The target is HapK, a REDY-like protein from Amnibacterium. Its site combines a charged, partly helical stretch with a hydrophobic patch beside neighboring strands.

Target sequence: MLRAVYVRTLKEGVTDDEYIDAWMPEGTAREDYPARVTVSHSTVDERSTVTVFEFEGDPEHVLDDLGALVRPDWRDRVGALVEHTDVETIFVETVSYGSVEAPASA

Starting antibody Fv: VH: EVQLQQSGAELVKPGASVKLSCKASGYDFTKYSLHWVKQRPGQGLEWIGLIIPDRDSTYYNEKFKTRATLTVDKSSSTAYMQLSSLTSEDSAVYYCARRSEGTFIDYFAVWGTGTTVTVSS VL: QIVLTQSPALMAASPGEKVTITCSVSSSIGIFGLHWYQQKSETSPKPWIYGASNLASGVPIRFSGSGSGTSYSLTISSLEAEDAATYYCQQIAEPPYTFGGGTKLEIK

Folding the sequences together gives this model.
Amino acid sequence: MLRAVYVRTLKEGVTDDEYIDAWMPEGTAREDYPARVTVSHSTVDERSTVTVFEFEGDPEHVLDDLGALVRPDWRDRVGALVEHTDVETIFVETVSYGSVEAPASA
Amino acid sequence: EVQLQQSGAELVKPGASVKLSCKASGYDFTKYSLHWVKQRPGQGLEWIGLIIPDRDSTYYNEKFKTRATLTVDKSSSTAYMQLSSLTSEDSAVYYCARRSEGTFIDYFAVWGTGTTVTVSS
Amino acid sequence: QIVLTQSPALMAASPGEKVTITCSVSSSIGIFGLHWYQQKSETSPKPWIYGASNLASGVPIRFSGSGSGTSYSLTISSLEAEDAATYYCQQIAEPPYTFGGGTKLEIK
């Protein structure tokens, strides 16, 4: 399990839909997306966000796997919406345990 | 083969405007942003801005925002940069550049041939 | 904006020598946003190293890149005459995208 992690400060007034559209491949529905994605906002500064891409992959092919998850000019499109990126890195999960109680179905 | 063919050298007077072209071939023009970069003689590279053709969206380096205008003509796969109120400090080679493809890491993989602009009285 | 400072601005070295060029970044960036370009006289820049450490197509294996955060380098393990050029680092982690001032490498 690989995680690409982005900690970003978005420009004022940027919505989640605008932000996701900046990197989401054109013509791809979210239900068909080949990774689990979470976008989370800081509880103390809503412009501060964490985006995590969780996907199965080989660390030796991580750049190709990530390339398939985003549109070709995603960095320019995201850059227009972001004041700065504090973290950009990839993690390999080495330990996993425990569970959380599932939230009520929406 | 991906290519960016730029217009020929320009000799212009102070206070005038110039419009430079960058004709793209070998790829889907609407899929990739194009960037413009300035290089003064004997000096480094300076990013002017970018244009995203399918949305006609632009982002400018603040230094150039009041004088530079980036446009595209999708039907001819051509990007343009217009630079107004020219001074001698605008004498430079201007490049267009396109991002890489087939990798997550974007860099300027394809550079245009460059257009020399000379501003002289 | 993010400022890139290259060192040295100018250097000369003999064939066979190891050469290291540095790029200091004013605030930490992800390694995927740091790139190097080679430019020879009267030609367009060429992509050389991308994502801090990946060689662009056709770049000889004597070149390598390393670094993270605010400190990056380009190394030539054994200098060859064809390596005489100006090398630029670039960040594209966030706009405005910026370049280093360049390092001009000459052969002695």

Antibody residues carry H: or L: for the heavy or light chain, numbered sequentially along each, while target residues have no prefix. Initially, several binding loops (CDRs) converge on Asp76, and CDR-H3 reaches the patch around Leu63 and Trp74. Every structure and binding outcome here is a prediction from a modeled interface, not a measurement.

## Design 1: Around Asp76

H:Leu50→Lys/H:Asp54→Gln/H:Arg99→Gly scores below the starting design. The original residues pack against Asp76 and form salt bridges with Arg71, Asp76 and Arg77. Removing that complementarity may hurt, though the variant cannot be placed reliably.

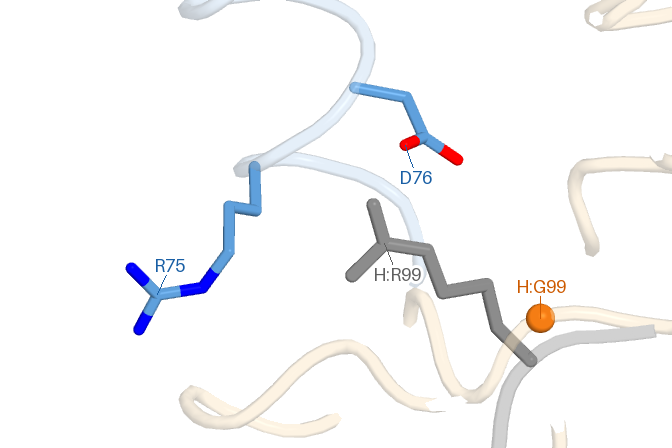
H:Arg99→Gly overlaid on the earlier pose, with the old side chain gray, the new residue orange, and target Arg75 and Asp76 blue. In every panel, a dashed line is a polar contact in that particular model; a bond that most other predictions lack is treated as absent in the text.

## Design 2: An amide in CDR-H1

H:Ser33→Asn is predicted to be neutral. Asparagine keeps the hydrogen bond to Asp76 and adds a backbone hydrogen bond with Asp73, but H:Ile52 loses its packing on Arg77, perhaps canceling the gain. Serine stays.

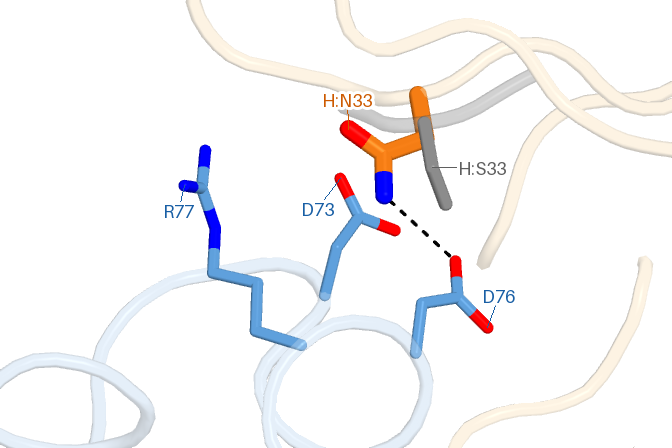
H:Ser33→Asn beside Asp73, Asp76 and Arg77.

## Design 3: A charge in CDR-H1

H:Ser33→Arg is predicted to be deleterious. A positive charge near Asp76 sounds attractive, but arginine may be too large for serine's place. No dependable pose emerges to check this.

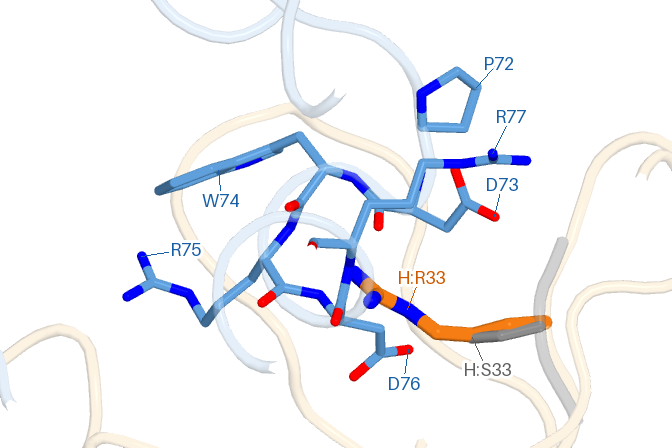
H:Ser33→Arg overlaid on the earlier pose near Pro72 through Arg77.

## Design 4: Glycine in CDR-L3

L:Pro95→Gly scores level with the starting design and is not kept. Neither residue touches the target consistently here, so little changes at the interface.

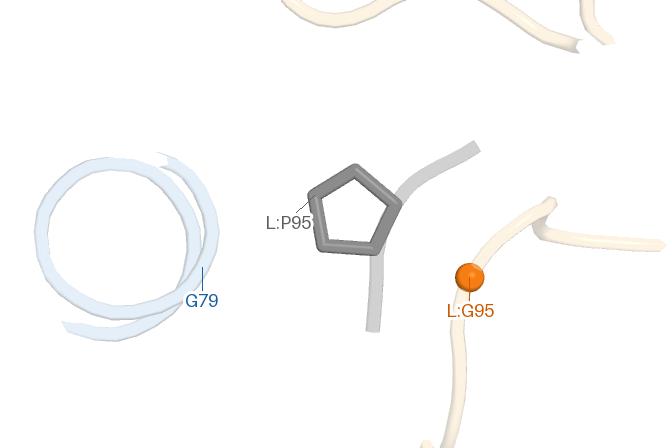
L:Pro95→Gly near Gly79.

## Design 5: A ring in CDR-H2

H:Ile52→Phe scores far above the start and becomes the current lead. Isoleucine packs only on Arg77, whereas phenylalanine spans Asp73, Asp76 and Arg77, and H:Arg99 gains packing on Asp76. The broad ring probably covers this surface more fully: even charged residues offer carbon atoms to pack against.

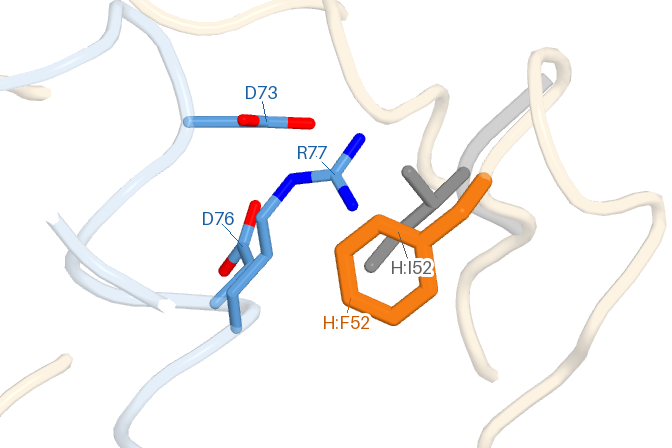
H:Ile52→Phe with Asp73, Asp76 and Arg77.

## Design 6: Across the heavy loops

H:Ser33→Arg/H:Tyr59→Trp/H:Arg99→Gly scores below the current lead. Tryptophan adds packing on Asp76, Arg77 and Ala80, and the new arginine bonds to Pro72's backbone. However, the pose shifts, and Asp76 loses its hydrogen bonds from H:Ser33 and H:His35 along with its salt bridge. Those losses plausibly outweigh the gains.

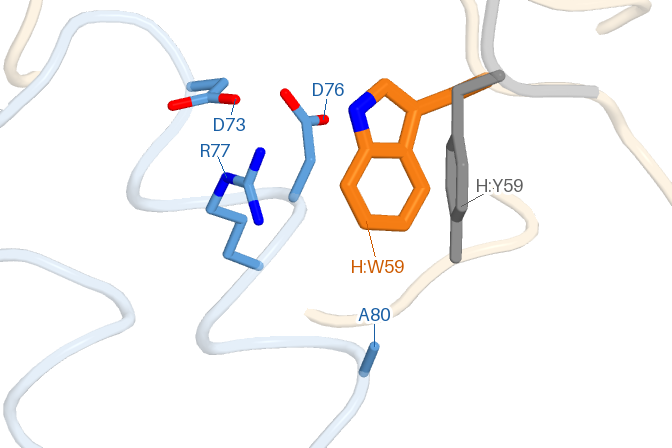
H:Tyr59→Trp near Asp76, Arg77 and Ala80, with the old binder overlaid on the new pose.

## Design 7: Serine in CDR-H2

H:Leu50→Ser is predicted to be strongly deleterious. Leucine rests against Asp76, which serine hardly reaches. The pose shifts and H:Ser33 loses its hydrogen bonds, suggesting that leucine's bulk helps hold its polar neighbors in register.

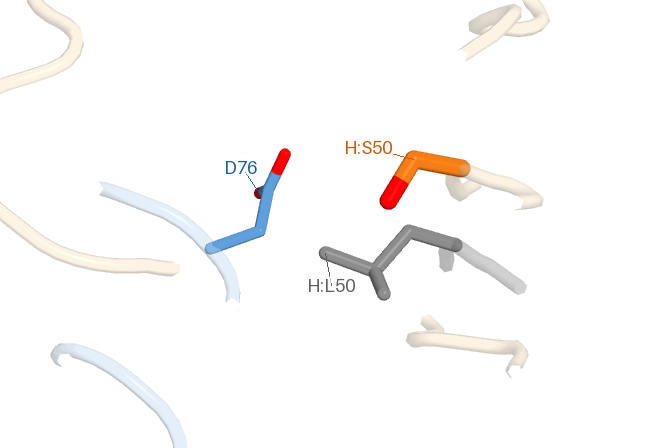
H:Leu50→Ser beside Asp76.

## Design 8: Edits on both chains

Together, H:Thr103→Ser/L:Phe32→Val/L:Pro95→Arg score below the current lead. Either residue at H:103 only grazes Gly67, while the new arginine bonds to Asp76's backbone. In CDR-L1, valine touches Arg75 but gives up phenylalanine's packing on Leu63, Glu88 and Ile90, a possible source of the decline.

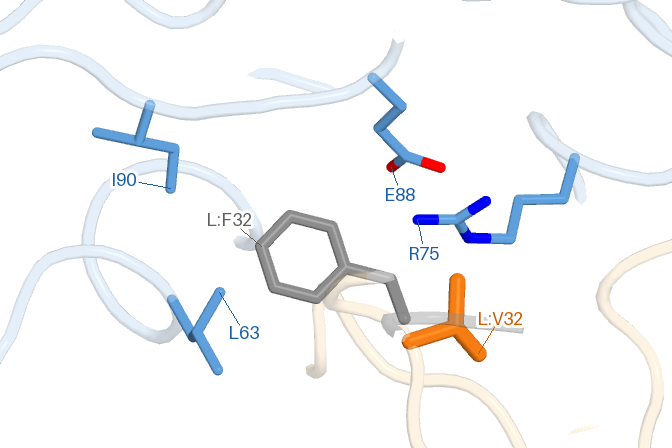
L:Phe32→Val with Leu63, Arg75, Glu88 and Ile90.

## Design 9: Larger heavy-chain residues

H:Ser33→His/H:Phe52→Tyr/H:Gly102→Leu scores far below the current lead. The edits enlarge residues facing Asp73 and Asp76, plus a glycine that skims Asp64. Crowding is plausible, but without a trustworthy pose the cause stays open.

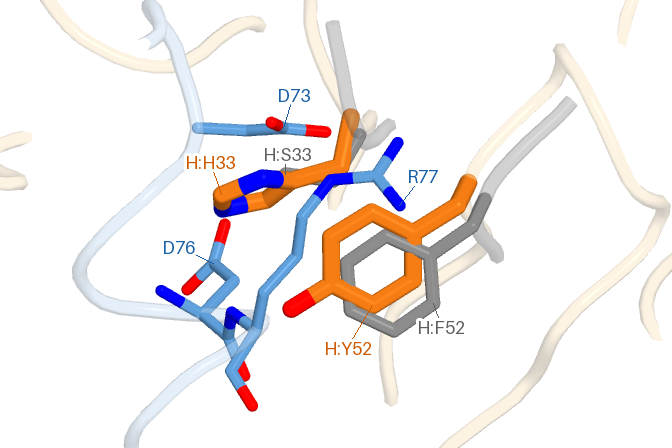
H:Phe52→Tyr/H:Ser33→His overlaid on the earlier pose near Asp73, Asp76 and Arg77.

## Design 10: Light-chain leucines

L:Ile31→Leu/L:Gly33→Leu/L:Pro95→Leu is predicted to be beneficial and becomes the current lead. L:Leu33 packs on Arg75 and Glu88, where glycine made no lasting contact, and L:Leu95 extends proline's Gly79 contact to Ala80. L:31 still has no steady partner. The added packing may explain the gain, which comes even as H:Arg99 trades its Asp76 salt bridge for contacts with Pro72.

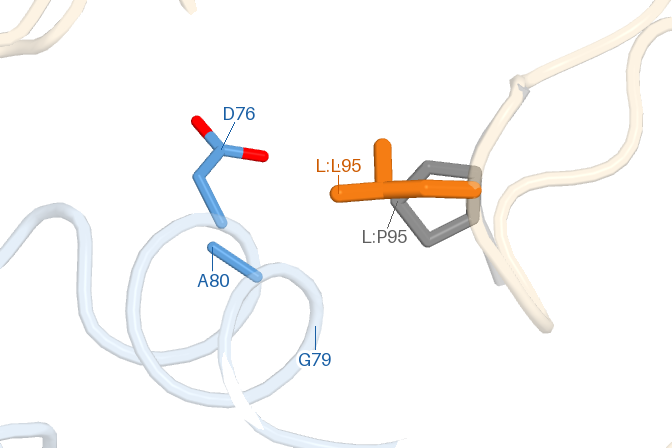
L:Pro95→Leu near Asp76, Gly79 and Ala80.

## Design 11: Removing charges

H:Arg55→Leu/H:Asp106→Pro/L:Gly30→Ser scores below the current lead. Salt bridges from H:Arg55 to Asp21 and from H:Asp106 to Arg75 disappear, although proline still touches Arg75. L:30 only brushes Glu88 either way, so lost charge pairing is a reasonable suspect.

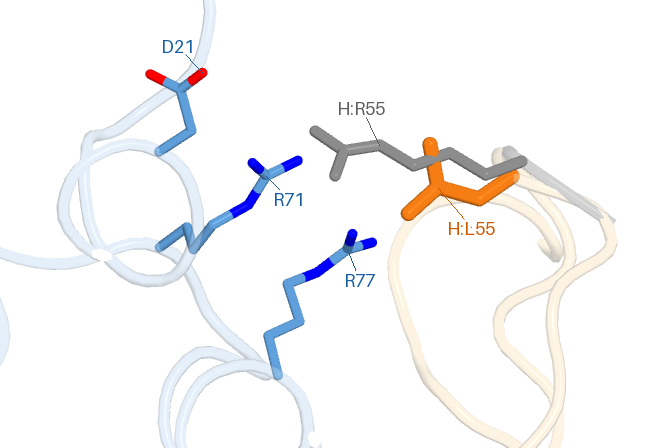
H:Arg55→Leu with Asp21, Arg71 and Arg77.

## Design 12: Tyrosine in CDR-H2

On its own, H:Asp54→Tyr is predicted to be strongly deleterious. Aspartate pairs with Arg71 and Arg77, despite lying near the like-charged Glu26. Tyrosine packs against and hydrogen-bonds to Arg77, but apparently cannot replace the negative charge.

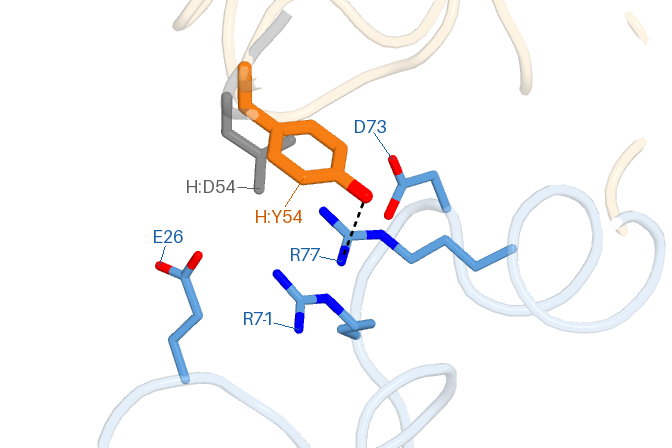
H:Asp54→Tyr among Glu26, Arg71, Asp73 and Arg77.

## Design 13: Redistributing the rings

H:Phe52→Leu/H:Asp54→Tyr/L:Leu95→Trp scores far below the current lead. H:Leu52 retains contact with Asp76 and Arg77, and tryptophan adds packing on Asp76. The H:Asp54 salt bridges are again missing, which could account for much of the drop.

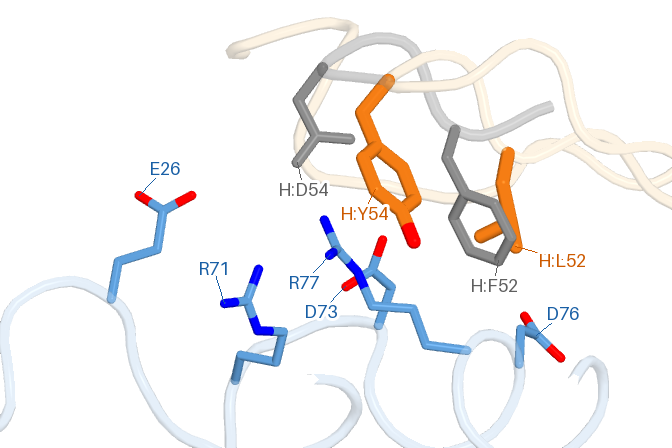
H:Phe52→Leu/H:Asp54→Tyr near Arg71, Asp76 and Arg77.

## Design 14: Spanning the site

The combination H:Ser33→Arg/H:Phe104→Met/L:Leu95→Trp is predicted to be strongly deleterious. It repeats an unfavorable arginine, removes the ring lying against Leu63, Leu66 and Trp74, and adds bulk near Gly79. Its placement is too uncertain to separate these effects.

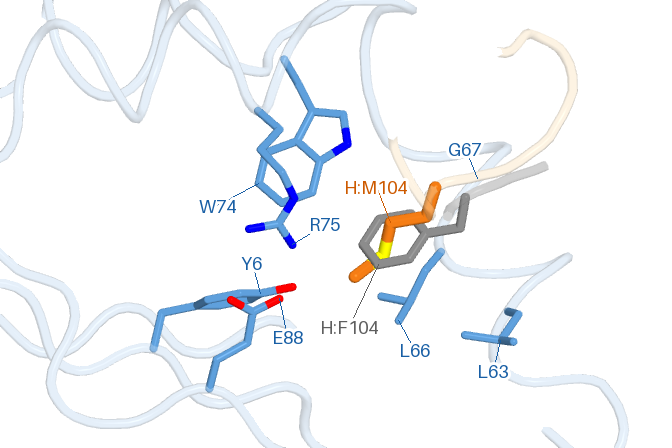
H:Phe104→Met overlaid on the earlier pose near Leu63, Leu66 and Trp74.

## Design 15: A charge reversal

H:Lys31→Asp scores about the same as the current lead, which stays in place. This CDR-H1 lysine forms a salt bridge with Glu26, while aspartate merely skims Pro72 and Asp73. That bridge seems dispensable.

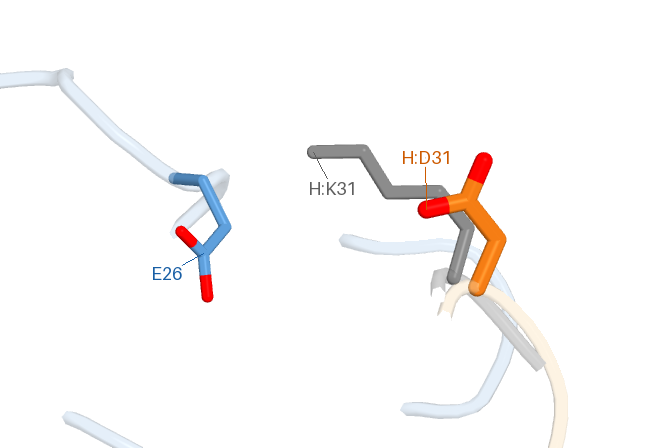
H:Lys31→Asp near Glu26.

## Design 16: Threonine in CDR-H2

H:Arg55→Thr is predicted to be neutral and is not carried forward. Threonine makes no stable contact, so losing the Asp21 bridge may be offset by relieving repulsion from Arg71 and Arg77. This hints that H:Asp106→Pro is the costlier edit in design 11.

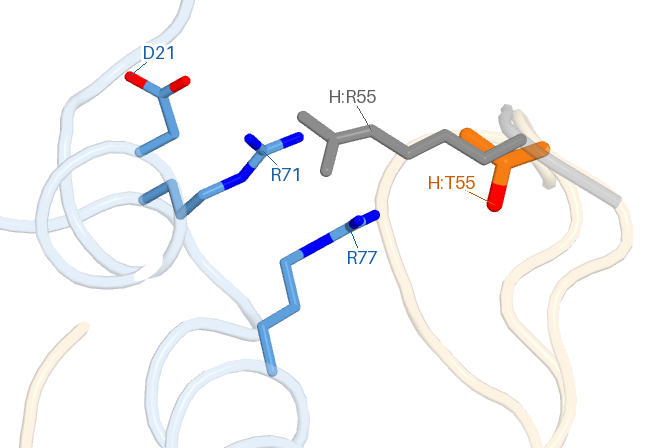
H:Arg55→Thr with Asp21, Arg71 and Arg77.

## Design 17: Charges and aromatics

H:Lys31→Asp/H:Arg99→Phe/H:Phe104→Tyr scores above the current lead and replaces it. In CDR-H3, H:Tyr104 keeps a ring against Leu63, Leu66 and Trp74 while adding hydrogen bonds to Tyr6 and Glu88. H:Phe99 packs on Asp76, where arginine had been engaging Pro72. Since H:Lys31→Asp alone is neutral, the CDR-H3 edits probably supply the gain, in unknown shares.

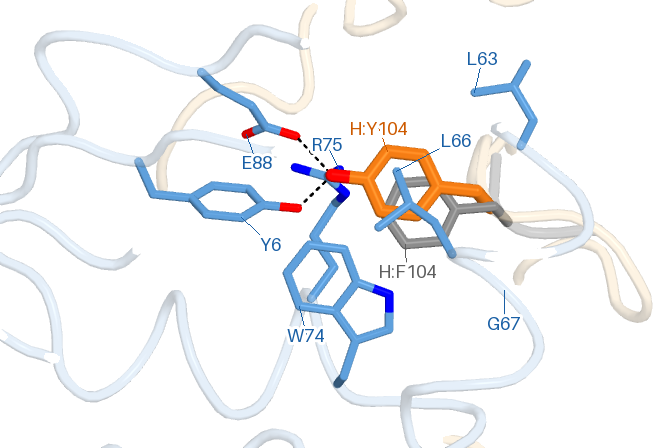
H:Phe104→Tyr with Tyr6, Leu63, Leu66, Trp74 and Glu88.

## Design 18: Around Glu88 and Arg75

H:Tyr104→Phe/L:Gly30→Asn/L:Ile92→Thr is predicted to be deleterious. Phenylalanine lacks the hydroxyl that bonds to Tyr6 and Glu88, and threonine loses most of isoleucine's contact with Arg75. Asparagine gains a bond to Glu88's backbone, but L:Leu31 loses its own. The result fits a useful hydroxyl without isolating it.

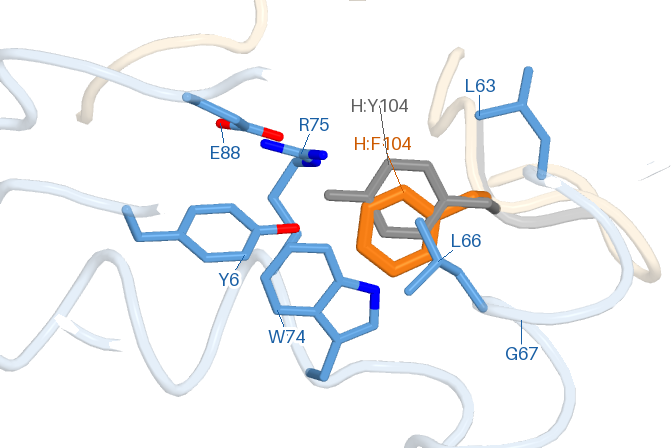
H:Tyr104→Phe with Tyr6, Leu63, Leu66, Trp74 and Glu88.

## What the predictions favor

Design 17 is the best overall and scores far above the start. It carries H:Lys31→Asp/H:Ile52→Phe/H:Arg99→Phe/H:Phe104→Tyr and L:Ile31→Leu/L:Gly33→Leu/L:Pro95→Leu.

Final sequence: VH: EVQLQQSGAELVKPGASVKLSCKASGYDFTDYSLHWVKQRPGQGLEWIGLIFPDRDSTYYNEKFKTRATLTVDKSSSTAYMQLSSLTSEDSAVYYCARFSEGTYIDYFAVWGTGTTVTVSS VL: QIVLTQSPALMAASPGEKVTITCSVSSSIGLFLLHWYQQKSETSPKPWIYGASNLASGVPIRFSGSGSGTSYSLTISSLEAEDAATYYCQQIAELPYTFGGGTKLEIK

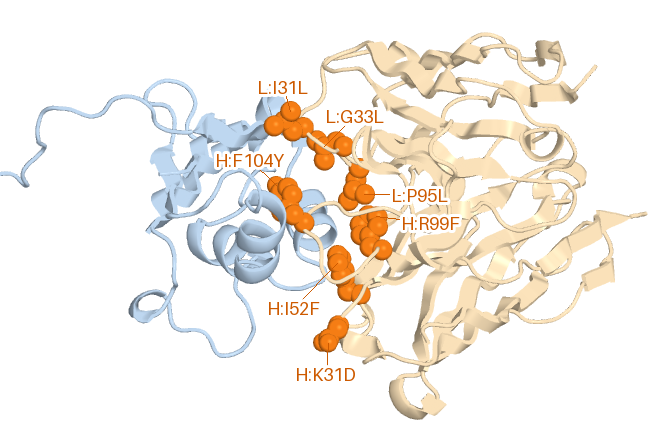
The final complex, with the target pale blue, the binder pale orange and side chains that differ from the start as orange spheres.

Around Asp76, the predictions favor hydrogen bonds from H:Ser33, H:His35 and L:Tyr97, backed by hydrophobic packing from H:Leu50 and H:Phe52, the clearest single gain. A salt bridge to Asp76 appears optional. The target's arginines seem to want acidic partners: H:Asp54 for Arg77 and, less certainly, H:Asp106 for Arg75.

Evidence from combined edits favors aromatics against Leu63, with phenylalanine at L:32 and a tyrosine at H:104 that also reaches Tyr6 and Glu88. It likewise supports aliphatic side chains at L:33, L:92 and L:95, covering Glu88, Arg75 and Ala80 respectively.

The predictions argue against bulky residues at H:33, a small polar residue at H:50, and trading the charge at H:54 for a ring, even when the replacement makes new contacts of its own.